The target is a lysozyme inhibitor of the LprI family from an unclassified Anaerobiospirillum, and the sequence shown may be just one domain of it. The binding site is a mostly helical surface that mixes nonpolar and charged side chains.

Target sequence: MKKYLSALAFGSLVSTSAMAEFSPDFQQCMDMSNGVTGAVIACCDAESARQEARINDALNAVMSSSISEESKAKLKAHHDAWMKYRDSARDFYRTMENNVYLVVASQAETEMLNAQAEYLESILKYEEL

Starting design, a 91-residue minibinder: MEKVEADITFDEEERKLFLDEDSKDVKIKVTAYKSEDGYYLEDFEVNNTNFSEEDIQTIAAIVYKHLVRENGSDNLLDVVEQVLEELKKLQ

Every structure and every effect on binding described here comes from computation, not from experiment. At the start, binder helix 3 lies along the site, with support from helices 1 and 4. Each candidate is made by editing the best binder so far, called the parent sequence, and is compared with it.

Q: Binder L76, in helix 4, only grazes target D25. What is the net effect on binding of L to P at position 76?

A: No net effect is predicted, so the parent sequence stays. P76 just brushes target R50, while binder N75 gains a hydrogen bond to target D25. Proline often disrupts helices, but is probably tolerated here because it sits where helix 4 begins.

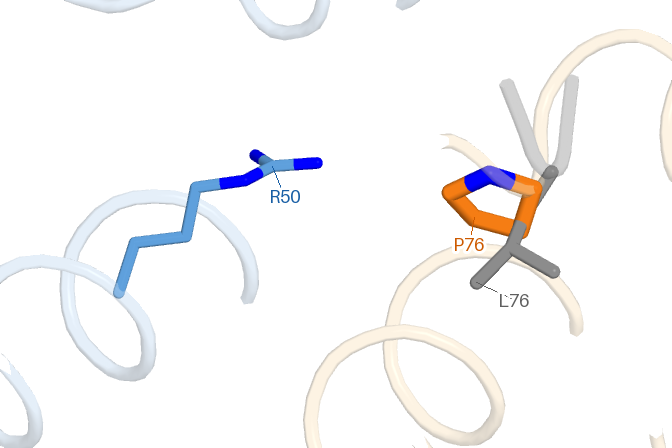
L to P at position 76 near target R50, with the old side chain in gray, the new one in orange and the target residue in blue. Throughout, dashed lines are the polar contacts of just the one model drawn; the discussion ignores those that don't recur across predictions.

Q: Binder V68, in helix 3, rests against target R50. Is V to T at position 68 worth synthesizing for tighter binding?

A: No, it is predicted to bind worse and is dropped. T68 hardly reaches target R50, and binder Y64 loses target D25, although binder K65 gains a salt bridge to target D45. Replacing a methyl group with a hydroxyl probably weakens the nonpolar packing.

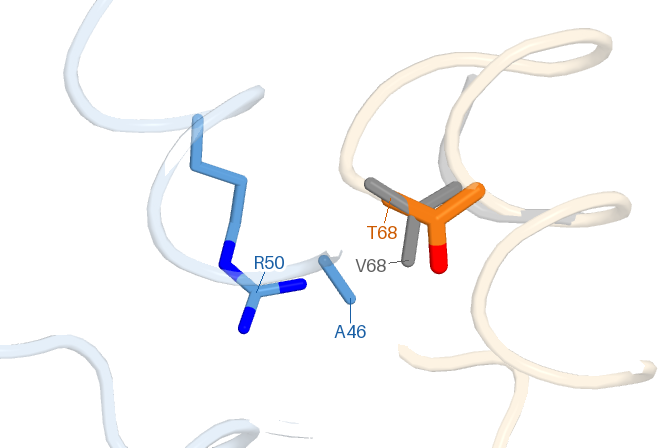
V to T at position 68, with target A46 and R50.

Q: In binder helix 3, A61 touches target A39, and R69 touches target A49. Does a candidate with A to R at position 61 and R to M at position 69 bind more tightly?

A: No, it is predicted to bind far less tightly and is discarded. It cannot be placed reliably on the target. Burying a charge at position 61 is a plausible cause, but the two edits cannot be separated.

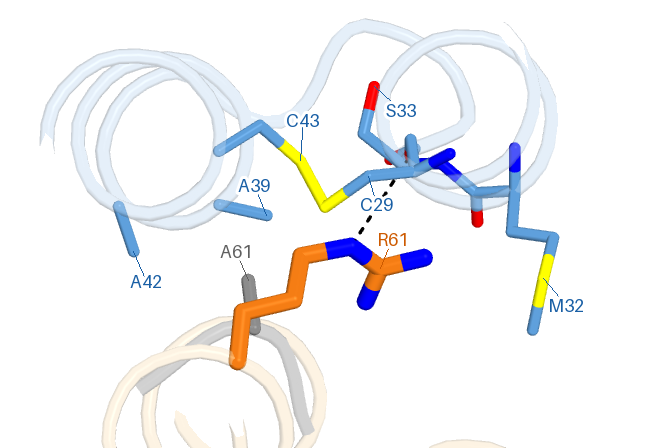
A to R at position 61, with target C29, M32, A39 and C43.

Q: Binder E54, in helix 3, lies against V36 in a target loop, and binder L84, in helix 4, skims target M32. How do E to R at position 54 and L to I at position 84 affect the binder?

A: The candidate is expected to underperform the parent sequence, and neither edit is kept. Its position on the target is too uncertain for contacts to explain why.

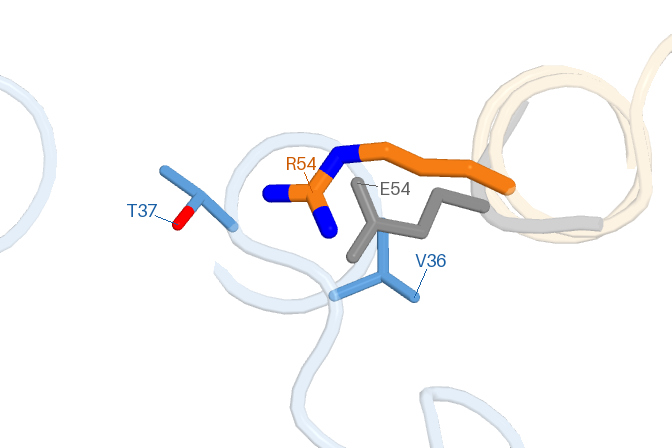
E to R at position 54, with target V36 and T37.

Q: Binder Y64, in helix 3, contacts target D25, C29 and A46 and hydrogen-bonds to target R50. What is the net effect of Y to L at position 64?

A: Predicted binding is about the same, so tyrosine stays. L64 holds on to target C29 and A46. Binder A61 and V68 pick up target A42 and A49 respectively, while binder Q57 loses target V36. The nonpolar contacts at position 64 may matter more than the hydrogen bond.

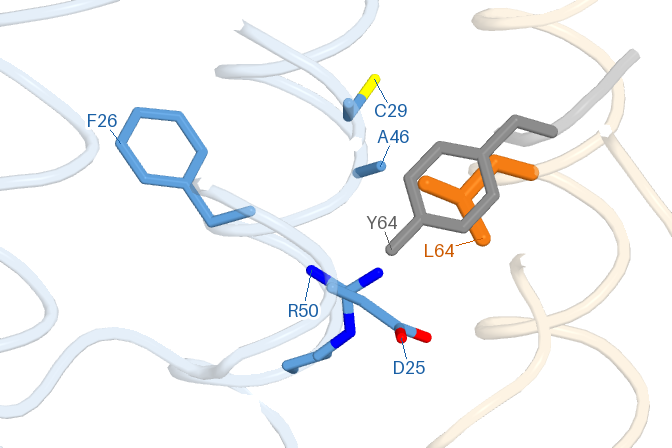
Y to L at position 64, with target D25, C29, A46 and R50.

Q: Binder L17, in helix 1, leans on target G38 and I41. Binder T58, in helix 3, touches target G38 and hydrogen-bonds to the backbone of target A39. Is a candidate with L to Y at position 17 and T to Q at position 58 worth making?

A: No, computed binding is far worse, and both edits are dropped. No dependable bound arrangement emerges. Both positions face a glycine, where the chains can approach closely, so larger side chains may not fit.

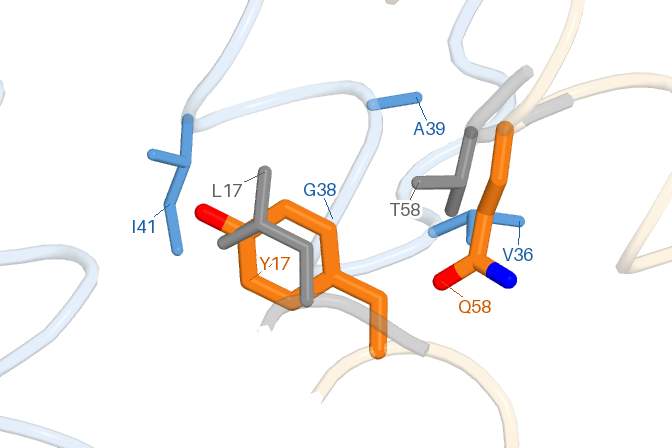
T to Q at position 58 and L to Y at position 17, with target G38, A39 and I41.

Q: Binder Q57, in helix 3, touches target V36. Does Q to I at position 57 give tighter binding than the parent sequence?

A: Yes, binding is predicted to be far tighter, and this becomes the parent sequence. I57 sits against target S33 and V36. Target R50 gains a hydrogen bond from the backbone of binder S73 and a salt bridge with binder D74, while binder T58 loses its hydrogen bond to target A39. A branched nonpolar side chain probably suits the valine better than an amide does, and may shift how the whole binder sits.

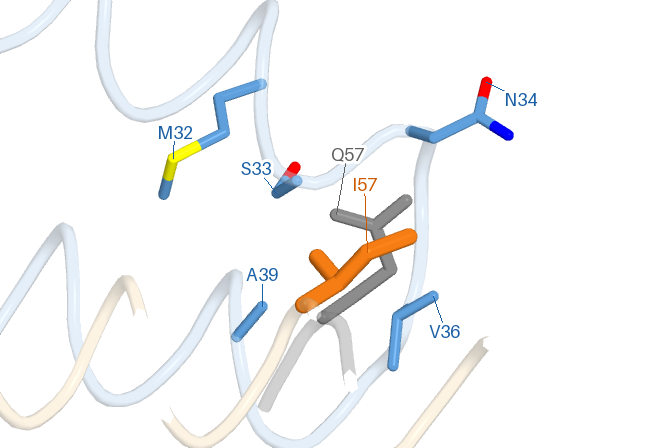
Q to I at position 57, with target M32, S33 and V36.

Q: Binder N50, in a loop, has no lasting contact with the target. How does N to G at position 50 affect the binder?

A: It is expected to match the parent sequence and is not carried forward. G50 also stays clear of the target, which probably explains the indifference.

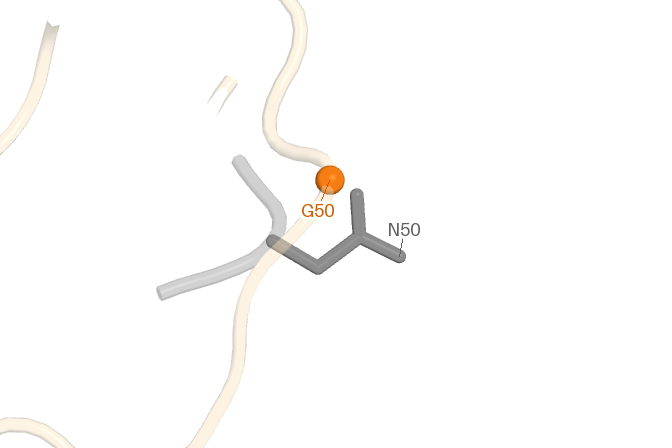
N to G at position 50, with no target residue close enough to draw.

Q: Binder E13, in helix 1, forms a salt bridge with target R94, and binder I57 contacts target S33 and V36. What is the net effect of E to F at position 13 with I to F at position 57?

A: A net loss in binding is predicted, so neither edit stays. F13 trades the salt bridge for contact with target I41, and F57 adds target N34. Binder T58 regains its hydrogen bond, but binder V68 and S73 lose target R50, and binder Y64 loses target D25. Either the missing charge pair or the bulk at position 57 could be responsible.

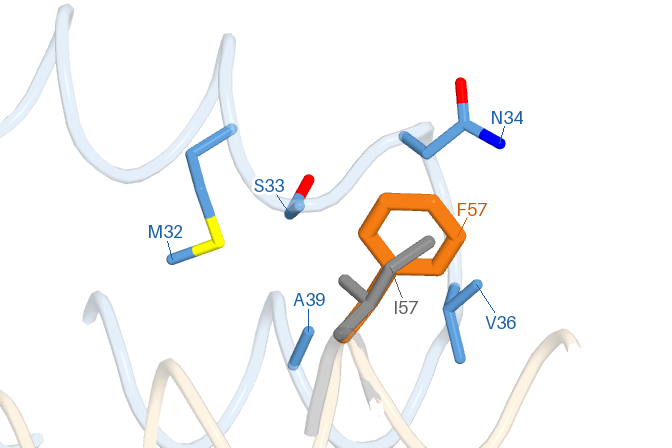
I to F at position 57, with target S33, N34 and V36.

Q: Binder E54 and I57 both touch target V36, and I57 also meets target S33. Is a candidate with E to P at position 54 and I to M at position 57 worth synthesizing?

A: No, it is predicted to bind far worse and is set aside. Both new residues touch target V36, but M57 misses target S33, and the links from binder S73 and D74 to target R50 disappear. Proline may disturb helix 3, or flexible methionine may seat it less firmly than isoleucine.

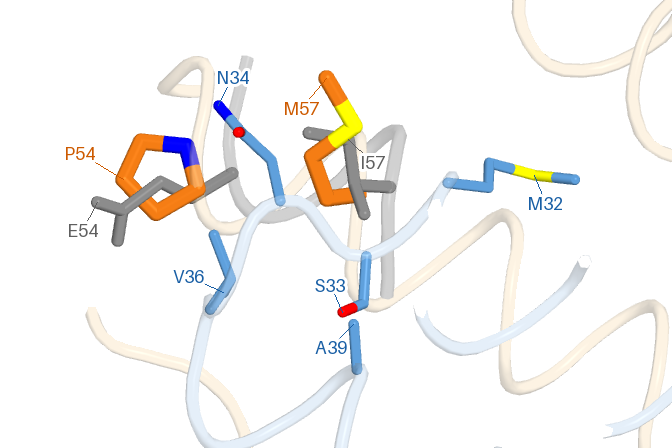
I to M at position 57 and E to P at position 54, with target S33 and V36.

Q: Binder A61 touches target A39, and binder N75, in a loop, hydrogen-bonds through its backbone to target D25. Do A to F at position 61 and N to D at position 75 tighten binding?

A: Yes, modelled binding is tighter, and both edits enter the parent sequence. F61 spreads across target C29, M32, S33, A39 and C43, while D75 keeps the backbone bond. Binder K65 gains a salt bridge to target D45, and nearby packing shifts, with binder I57 losing target S33. The ring probably fills a largely nonpolar hollow, though its effect is not tested alone.

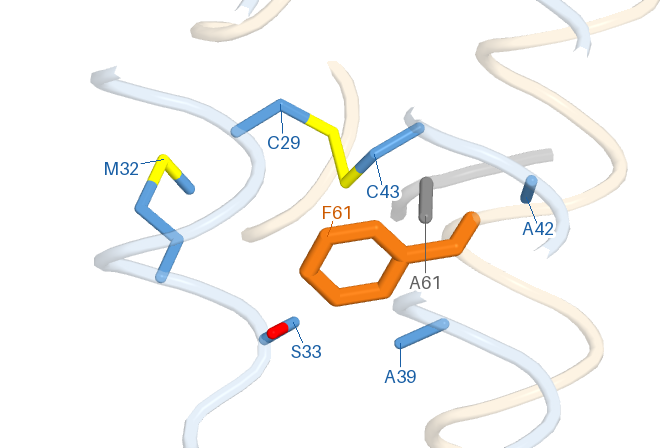
A to F at position 61, with target C29, M32, S33, A39 and C43.

Q: Binder E13 pairs with target R94, and binder F61 covers the patch around target C29 and M32. How do E to R at position 13 and F to P at position 61 affect the binder?

A: The candidate is expected to fall far short of the parent sequence and is dropped. R13 turns to target D45 and S106, and binder K65 loses its own salt bridge to D45. P61 touches target C29, A42 and C43 but gives up M32, S33 and A39. Losing the ring and putting proline in mid-helix are likely costs, and the charge reversal may add to them.

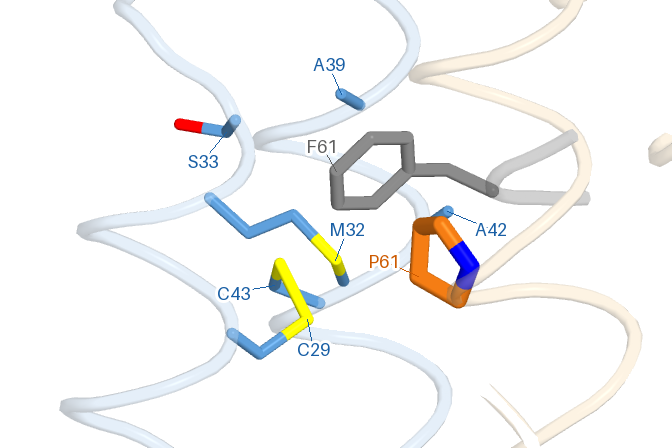
F to P at position 61, with target C29, M32, A42 and C43.

Q: Binder F18, in a loop, makes no consistent contact with the target. What is the net effect of F to Y at position 18?

A: The prediction is a net loss in binding, so phenylalanine stays. Y18 reaches target G38 and I41, but binder L17 loses G38, and binder D75 comes near the like charge of target D25. The tyrosine may be displacing a better-fitting neighbor.

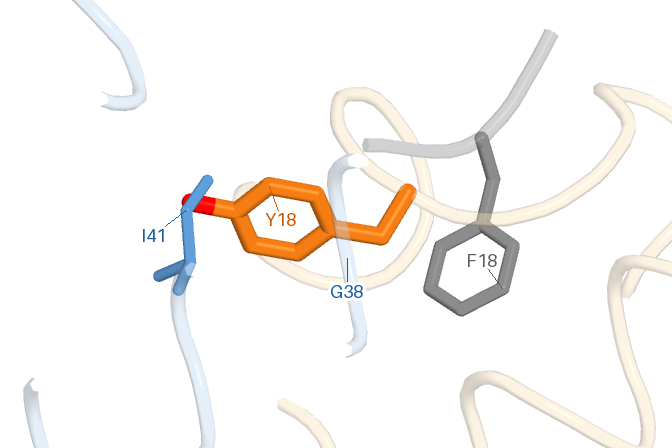
F to Y at position 18, with target G38 and I41.

Q: Binder T58 rests on target G38. Is T to S at position 58 worth making for tighter binding?

A: Probably not, since computed binding looks unchanged, and the parent sequence stands. S58 still meets target G38, which suggests that a smaller side chain is enough to make this contact.

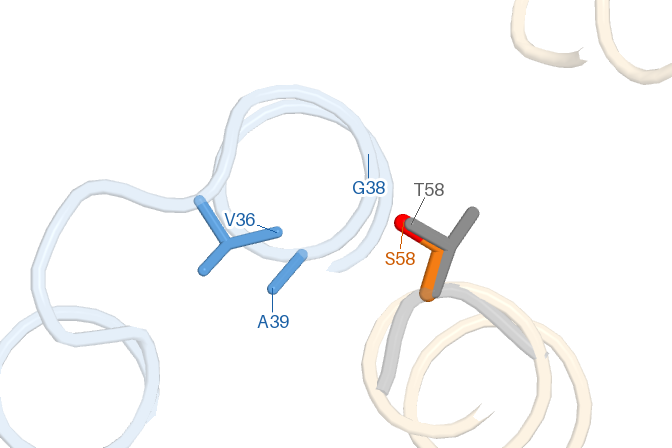
T to S at position 58, with target V36, G38 and A39.

Q: Binder R69 only grazes target D45 and A49, while binder L77, in helix 4, nestles among target D25, Q28, C29 and M32. Do R to A at position 69 and L to D at position 77 give tighter binding?

A: No, binding is predicted to be far weaker, and both edits are discarded. A69 scarcely reaches target A49. D77 retains only target Q28, now with a hydrogen bond. Lost nonpolar packing and a negative charge near target D25 are the likely causes, though position 69 may contribute.

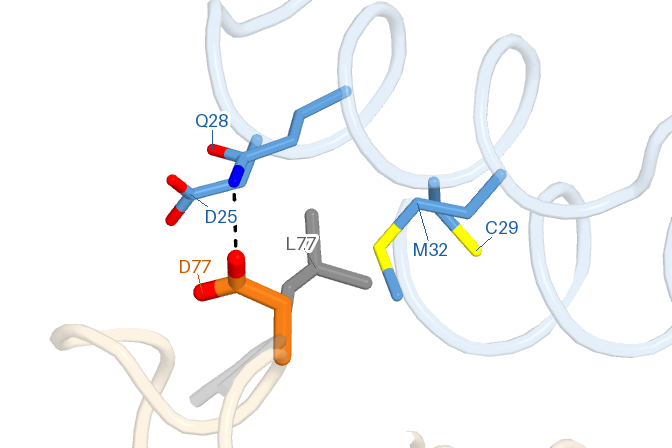
L to D at position 77, with target D25, Q28, C29 and M32.

Q: Binder T58 touches target G38. Binder K65, also in helix 3, lies against target A42 and forms a salt bridge with target D45. How do T to V at position 58 and K to A at position 65 affect the binder?

A: The candidate is expected to outperform the parent sequence and replaces it. V58 keeps target G38, and A65 fits against target A42 and A46. Binder L17 regains target I41, and binder R69 meets target A49 and forms a salt bridge with target E52. Small nonpolar side chains may let the helices settle together, outweighing the lost salt bridge, but neither edit can be credited alone.

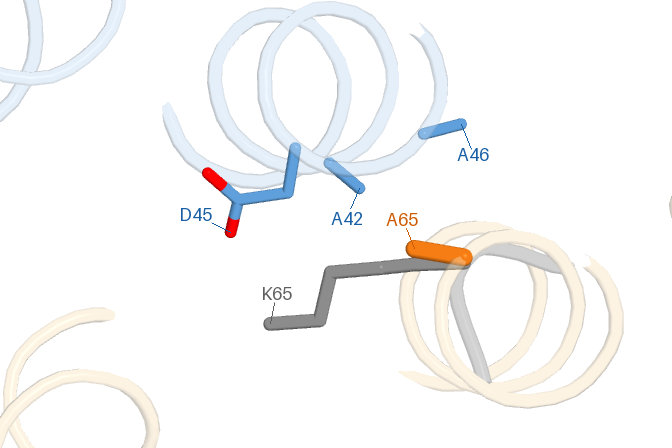
K to A at position 65, with target A42, D45 and A46.

Q: Binder E13 lies along target R94 and forms a salt bridge with it. What is the net effect of E to D at position 13?

A: No net effect on binding is predicted, so glutamate stays. The shorter D13 loses the packing but keeps the salt bridge, suggesting that charge matters more than length here.

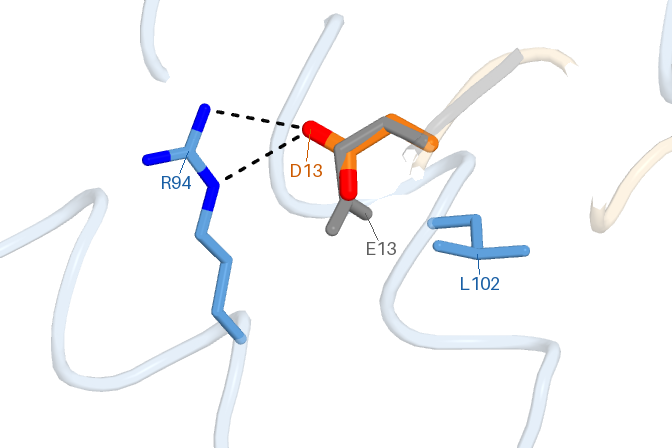
E to D at position 13, with target R94 and L102.

The best design overall carries Q to I at position 57, T to V at position 58, A to F at position 61, K to A at position 65 and N to D at position 75. It is predicted to bind far better than the starting design, and its interface is modelled with confidence.

Final sequence: MEKVEADITFDEEERKLFLDEDSKDVKIKVTAYKSEDGYYLEDFEVNNTNFSEEDIIVIAFIVYAHLVRENGSDDLLDVVEQVLEELKKLQ

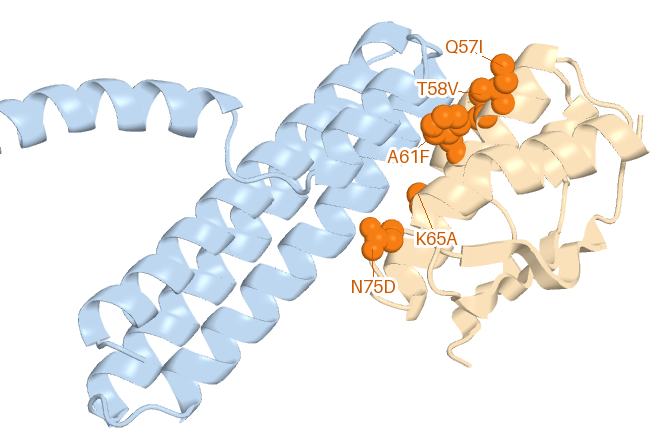
The final complex, with the target in pale blue, the binder in pale orange and side chains that differ from the start as orange spheres.

The predictions favor a nonpolar center, with an aromatic ring at binder position 61 against target C29, M32, A39 and C43, and binder L77 and V80 around target M32. Position 64 accepts tyrosine or leucine. Isoleucine is favored at position 57, where it is the only single edit to bring a large predicted gain, although it is not among the steady contacts of the final model.

Compact side chains are favored opposite the target's glycine and alanines: valine, threonine or serine at binder position 58, and alanine at 65. Valine does better than threonine at 68, and binder L17 covers target G38 and I41. Around the edge, an acidic residue at binder position 13 pairs with target R94, and binder R69 pairs with target E52.

The predictions disfavor tyrosine at binder position 18. They also argue against arginine or proline at 61, aspartate at 77, phenylalanine or methionine at 57, larger residues at 17 and 58, and removing the acid at 13, although these cautions all rest on paired edits.